# Side-chain changes in a minibinder against a YdhG-like protein

Target, a YdhG-like domain-containing protein from Bacilli: MTYQQKTLPTKVDPKEHIEALDVSKTKKEDGLKLLKIFTEETGEEPVMWGPSIIGYGIYEYTTTSGIEGVWPMTGFSIQKARFSLYLKFDKKISQQFLDRIGKYKAGVSCVYVNKLADIDEEVLREFIREGYQYMQSHFKTIDRL

Starting binder, 67 residues: DEDEEEMMALFGLAQDAMVVMFNGDSEDAKELLKFFAKAMKEMLKKSKNEEFKKEVKEFYKFLKKNQ

Backbone model:
């Protein structure tokens, strides 16, 4: 049985994706702000991965078992109840920002935030910037697929 | 740190499985979870970082509960 990654980059415009979501106006406004913040702090173009992930950068990985794949280095997704922020890099680095960021819930692979008003924007910007730089320094980078 | 690199690799597999699972493609999600479990088992044999092992096991429990 050979691994085949199912969630792949698409040509869907991330801004159009956000505008088309069946979520509140406030959620869309927060989503557009996240798009701006992640784009500015990473310096990368946003790319839709599968139906929901707005990703920035690409890293290549190989697991101990020999499974190979590619994934966005950071990003976010928008659900009705909350945002998923893909900001769990190095635990020590991440925790320093999480201690200052505001109201969040830790997920297994991401950080959940109900609304942007619950967190400090400058701390979020620092977190994204430092986390992205960490990913670039520790993982094999691909410019595009 | 090899454990951190392995964690980010496992995150890629897990997030792919979660996207497929939440999109309702249960057969593909089950297949991806098998690959995650395989990668996790090899990591558990190799890693000496007990906190990392605990996090990965919780990851697997979450994925399995939601399949």
């Amino acid at each position: 049985m050979t691994y085949q990654q199912k969630t792949l980059p698409t040509k869907v415009d991330p801004k159009e994706h956000i505008e088309a979501l069946d979520v509140s106006k406030t959620k869309k406004e927060d989503g557009l702000k996240l798009l701006k913040i992640f784009t500015e702090e990473t310096g990368e173009e946003p790319v839709m991965w599968g139906p929901s992930i707005i990703g920035y950068g690409i890293y290549e990985y190989t697991t101990t078992s020999g499974i190979e794949g590619v994934w966005p280095m950071t990003g976010f997704s928008i659900q009705k109840a909350r945002f998923s922020l893909y900001l769990k890099f190095d635990k020590k680095i991440s925790q320093q920002f999480l201690d200052r960021i505001g109201k969040y819930k830790a997920g297994v692979s991401c950080v959940y935030v109900n609304k942007l008003a619950d967190i400090d924007e400058e701390v979020l910007r620092e977190f994204i910037r430092e986390g992205y730089q960490y990913m670039q320094s520790h993982f094999k980078t691909i410019d595009r697929l | 740190d090899e454990d951190e690199e392995e964690m980010m690799a496992l995150f890629g597999l897990a997030q792919d499985a979660m996207v497929v699972m939440f999109n309702g493609d249960s057969e593909d999600a089950k297949e991806l979870l098998k690959f995650f479990a395989k990668a996790m088992k090899e990591m558990l044999k190799k890693s000496k970082n007990e906190e990392f092992k605990k996090e990965v096991k919780e990851f697997y429990k979450f994925l399995k509960k939601n399949q």

The target's site combines an N-terminal loop (M1 to T7), strand residues including Y59, Y61 and W71, further loops around T64, K88 and S109, and a patch around M135 and F139. The binder meets it mainly through helix 1, with additional contacts from helices 2 and 3. All structures and binding outcomes here are computed, and none is measured.

## Round 1: L to R at position 13

For the L13R variant, predicted affinity relative to the running best, the starting design, falls sharply. The binder's L13, in helix 1, rests against target Y3 and I67. With arginine, the complex cannot be modelled reliably. A long, charged side chain probably suits this hydrophobic contact poorly, and leucine stays.

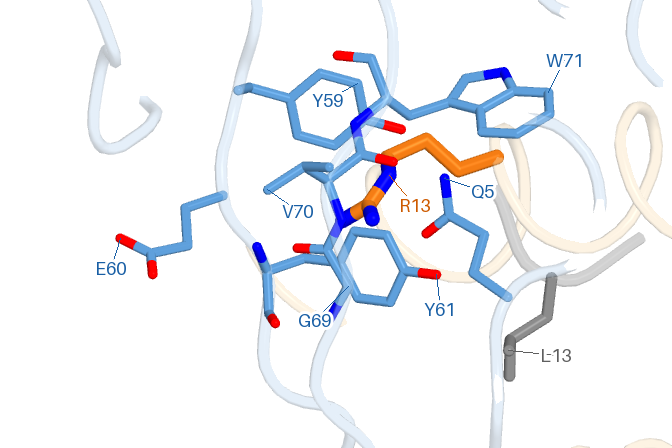
L13R overlaid on the earlier pose near target Y59, Y61 and W71, with the old side chain gray, the new one orange and target residues blue. Here and below, any dashes link polar atoms that lie close in one sampled model; the description keeps to bonds found in a majority of the models.

## Round 2: F to L at position 35

The effect of F35L on predicted binding is a reduction. In binder helix 2, F35 spans target M1, T2, Y3 and I67. Leucine reaches only the last two, suggesting that the broad ring is needed to cover the target's N-terminus. A new contact between binder M8 and target F89 does not compensate, and F35 is retained.

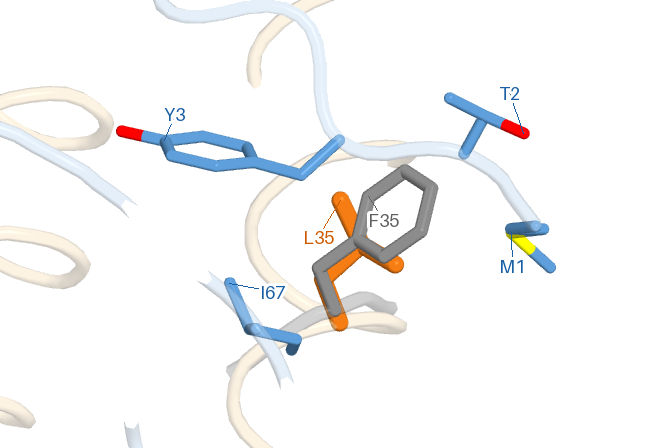
F35L beside target M1, T2, Y3 and I67.

## Round 3: Q to V at position 15

With Q15V, predicted binding moves steeply downward. Q15, in binder helix 1, hydrogen-bonds to target W71 and the S109 backbone while lying against both residues and Y86. The valine variant has no dependable pose, plausibly because a short, nonpolar side chain can form neither bond. Glutamine stays.

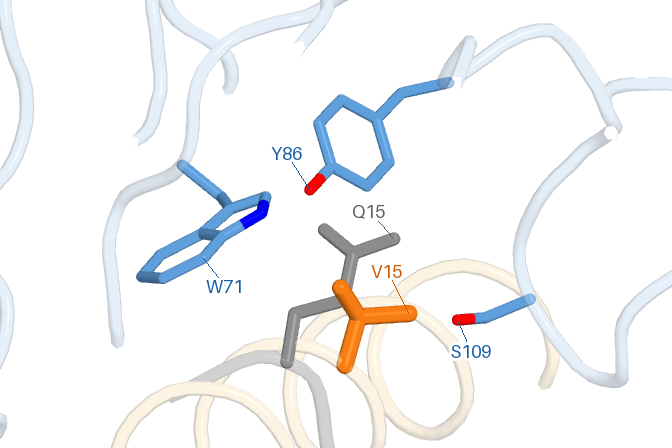
Q15V overlaid on the earlier pose, with target W71, Y86 and S109.

## Round 4: D to N at position 28

For the D28N variant, predicted affinity stays about level. D28, in binder helix 2, forms a salt bridge with target K6. Neutral asparagine still touches the lysine but loses the bridge, and binder D16 loses its hydrogen bond to target Y3. This design appears to tolerate both losses, but the change is not adopted.

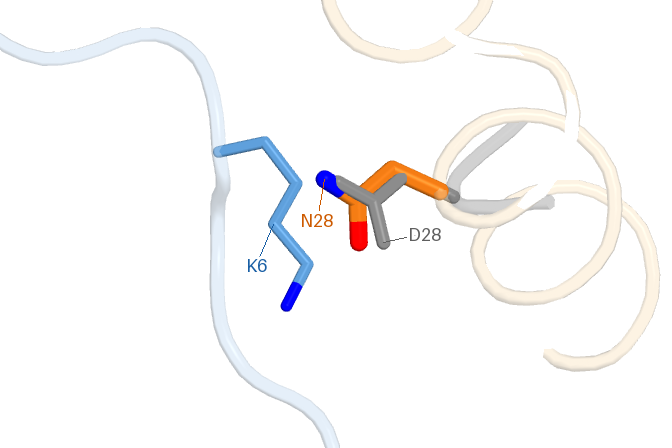
D28N beside target K6.

## Round 5: E to T at position 5

The effect of E5T on modelled binding is roughly neutral. Both side chains lie against target F139 from binder helix 1, so this contact seems to need neither glutamate's charge nor its length. Binder L13 also gains a contact with target Y61, without evident benefit. E5 remains.

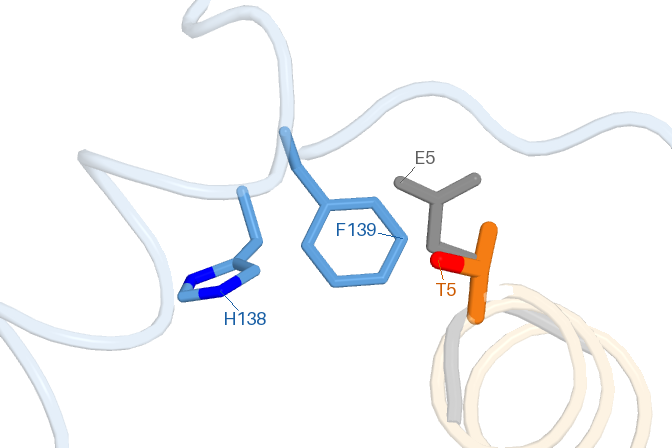
E5T beside target H138 and F139.

## Round 6: A to Y at position 9

A9Y sends predicted binding downward. The alanine, in binder helix 1, touches target Y61 and T63, and tyrosine adds Y59, T62 and F139. Elsewhere, binder F11 and L13 gain contacts, while E6 no longer packs against target T64, nor F62 against V108. The bulky ring may shift the binder's seating, and the wider contact brings no advantage. Alanine stays.

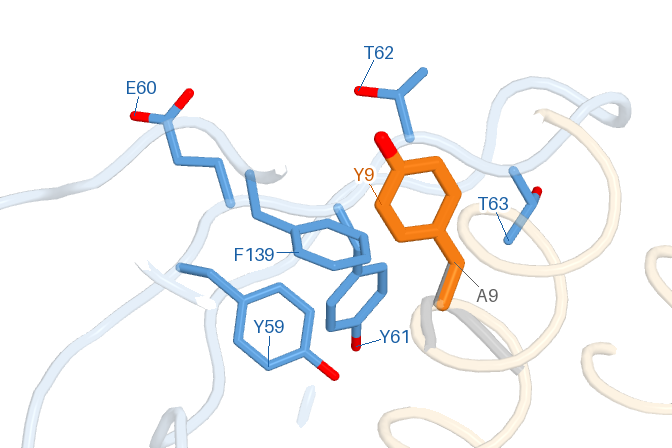
A9Y beside target Y59, Y61, T62, T63 and F139.

## Round 7: L to N at position 13

For the L13N variant, predicted affinity falls sharply. Leucine's packing against target Y3 and I67 again gives way to a complex with no reliable pose. Asparagine is uncharged and close to leucine in size, so this result and the arginine one together point to a need for hydrophobicity. L13 is kept.

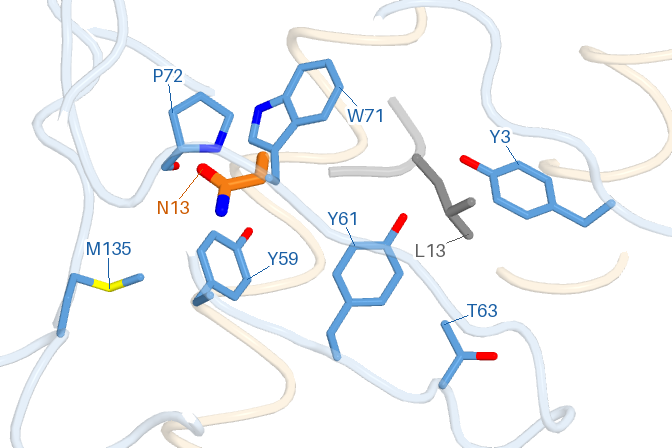
L13N overlaid on the earlier pose near target Y3, Y61, T63 and W71.

## Round 8: E to D at position 6

The effect of E6D on predicted binding is a reduction. From binder helix 1, E6 lies against target T63 and T64 and hydrogen-bonds to the side chain and backbone of T64. Aspartate has the same charge but makes no lasting contact, probably because it is one carbon shorter. New contacts from binder K46 to target T64 and from F11 to V108 do not offset this, and E6 stays.

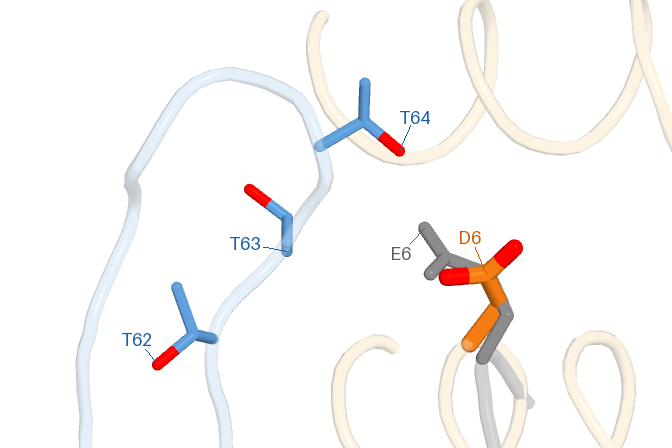
E6D beside target T62, T63 and T64.

## Round 9: D to N at position 16

With D16N, predicted binding turns steeply downward. D16, in binder helix 1, hydrogen-bonds to target Y3 and T7 and to the backbone of K6 and T7. Asparagine loses the K6 backbone bond and the packing against Q5, K6 and T7, while binder L32 also loses contact with K6. The loop likely favors a carboxylate, whose two oxygens both accept hydrogen bonds. The change is discarded.

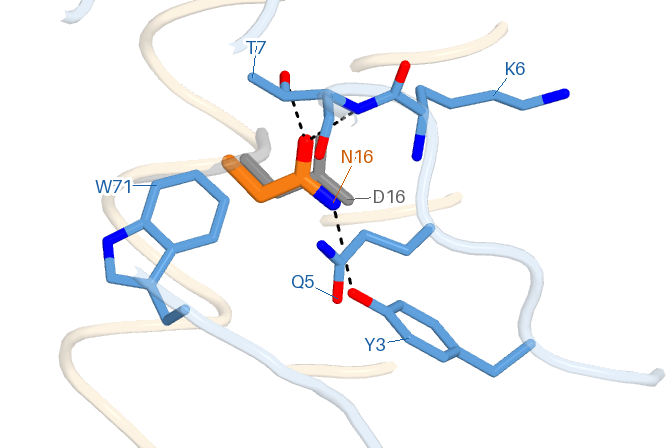
D16N among target Y3, Q5, K6, T7 and W71.

## Round 10: V to N at position 19

For the V19N variant, predicted affinity falls. V19, in binder helix 1, sits against target T7, P51 and I53. Asparagine hydrogen-bonds to T7 and still touches P51, but loses I53, and binder Q15 loses both its hydrogen bonds. The new bond apparently cannot repay the lost nonpolar packing and the disturbance nearby. Valine stays.

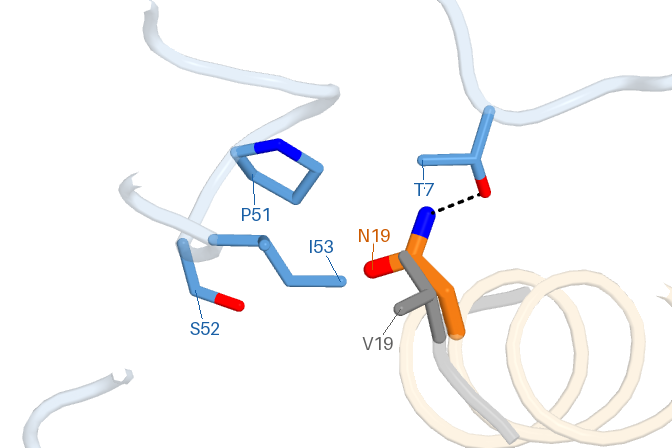
V19N beside target T7, P51, S52 and I53.

## Round 11: D to E at position 16

The effect of D16E on predicted binding is an improvement. Glutamate keeps all of aspartate's hydrogen bonds to the target's N-terminal loop, though it packs less against K6. Binder M8 gains target F89, and F11 gains V108. Binder L32 loses target K6, F59 loses S109, and E55 loses its salt bridge to K91. The longer side chain may let helix 1 settle more favorably while its carboxylate still holds the loop. This variant becomes the running best.

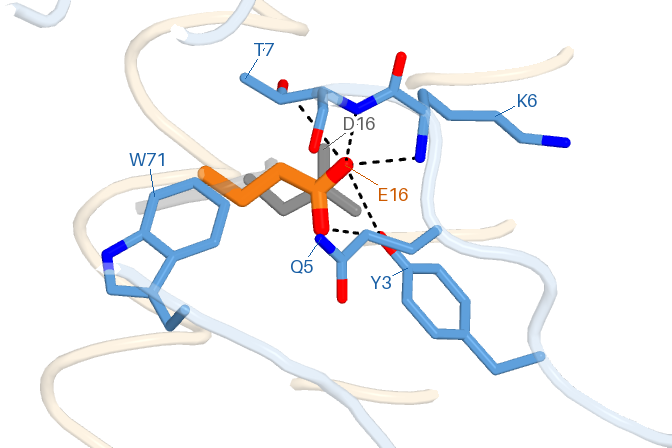
D16E among target Y3, Q5, K6, T7 and W71.

## Round 12: D to N at position 28

Applied to the E16 design, D28N moves predicted binding downward. The salt bridge to target K6 disappears as before, but now binder V20 also loses K6, E16 loses Q5, and M8 loses F89. The bridge may matter more once other packing around K6 has thinned, so a neutral result need not transfer between designs. D28 is retained.

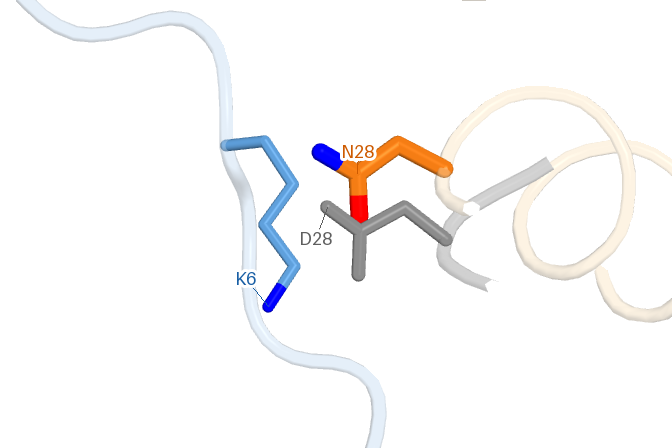
D28N beside target K6.

## Round 13: L to Y at position 32

For the L32Y variant, predicted affinity falls. Leucine and tyrosine both contact target Y3 from binder helix 2, so the ring finds no new partner. Binder V20 loses target K6, while L13 gains Y61. These small shifts do not clearly explain the decline. L32 stays.

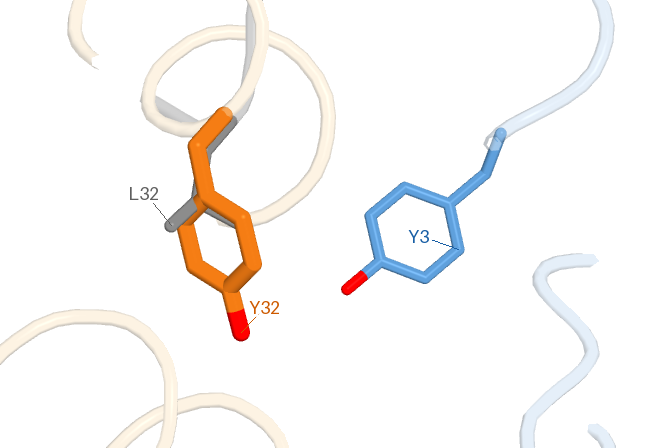
L32Y beside target Y3.

## Round 14: G to I at position 12

The effect of G12I on predicted binding is a large reduction. G12, in binder helix 1, only grazes target Y59 and W71. Isoleucine presses against both and against Y61, and binder E16 regains target K6. However, binder M8 loses its backbone hydrogen bond to Y59 and its contact with F89, and A9 loses Y61. The branched side chain seems too large for the space and may lever the helix away. It is not kept.

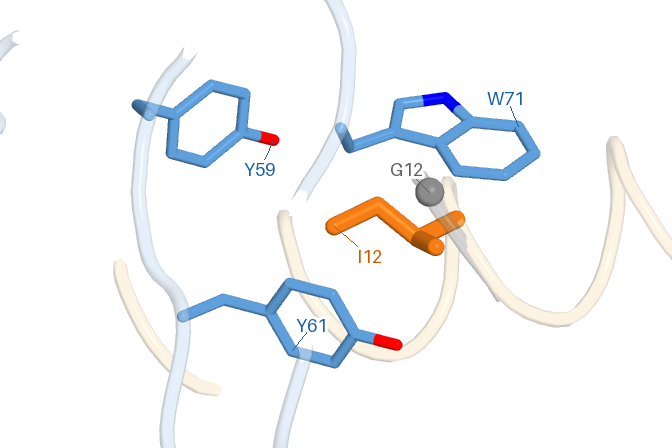
G12I facing target Y59, Y61 and W71.

## Round 15: F to W at position 52

F52W shifts predicted binding downward. F52, in binder helix 3, makes only a marginal contact with target V108, and tryptophan makes no consistent one. So small a difference leaves the result unexplained, although the larger ring could disturb the binder's own packing. F52 remains.

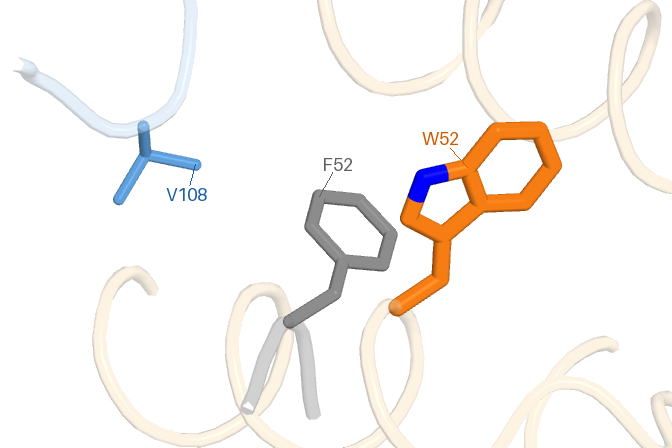
F52W near target V108.

## Round 16: G to A at position 12

For the G12A variant, predicted affinity rises. Where glycine hardly reaches the target, alanine's methyl group packs against target Y61 and W71, without the neighboring losses seen with isoleucine. It probably fills a small gap, and alanine also favors helix formation more than glycine does. The change is carried forward.

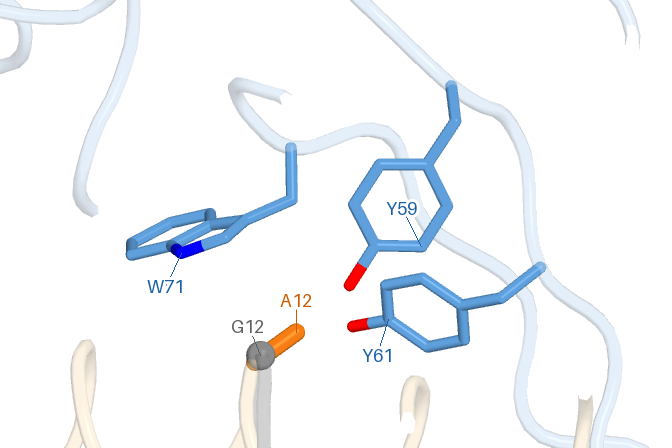
G12A facing target Y59, Y61 and W71.

## The final design

The best design overall carries D to E at position 16 and G to A at position 12. Its interface is modelled with confidence, and its predicted binding is far better than that of the starting design.

Final sequence: DEDEEEMMALFALAQEAMVVMFNGDSEDAKELLKFFAKAMKEMLKKSKNEEFKKEVKEFYKFLKKNQ

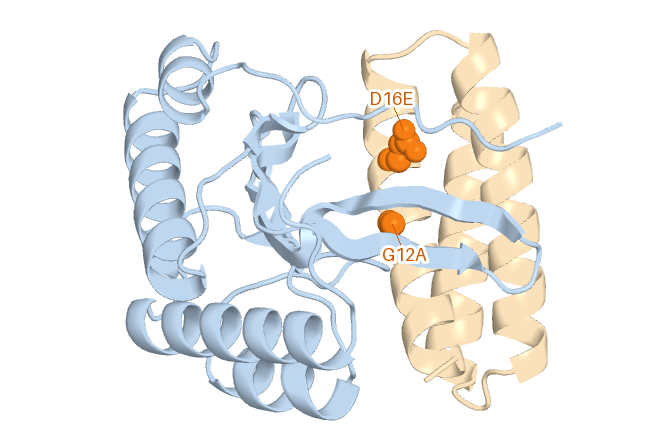
The whole final complex, with the target pale blue, the binder pale orange and the side chains at binder positions 12 and 16 as orange spheres.

## What the target wants from a binder

The predictions favor an interface carried by binder helix 1. Position 16 needs a carboxylate, preferably glutamate, for the target's N-terminal loop. Q15 supplies hydrogen bonds to target W71 and S109, and E6 has the length to reach T64. Positions 13 and 19 call for hydrophobic side chains, with leucine against target Y3 and I67 and valine against P51 and I53. Alanine suits positions 9 and 12, which face the target's aromatic strand residues.

In helix 2, the predictions favor F35 across the target's N-terminus and, alongside E16, a negative charge at position 28 for target K6. Binder position 5 accepts either glutamate or threonine.

The changes to avoid, by these predictions, are polar residues at binder positions 13 and 19, shorter side chains at 6 and 15, an amide at 16, and large side chains at 9 and 12. Larger residues at 32 and 52 also lower predicted binding. Added contacts appear to help only when the surrounding hydrogen bonds and close fit are preserved.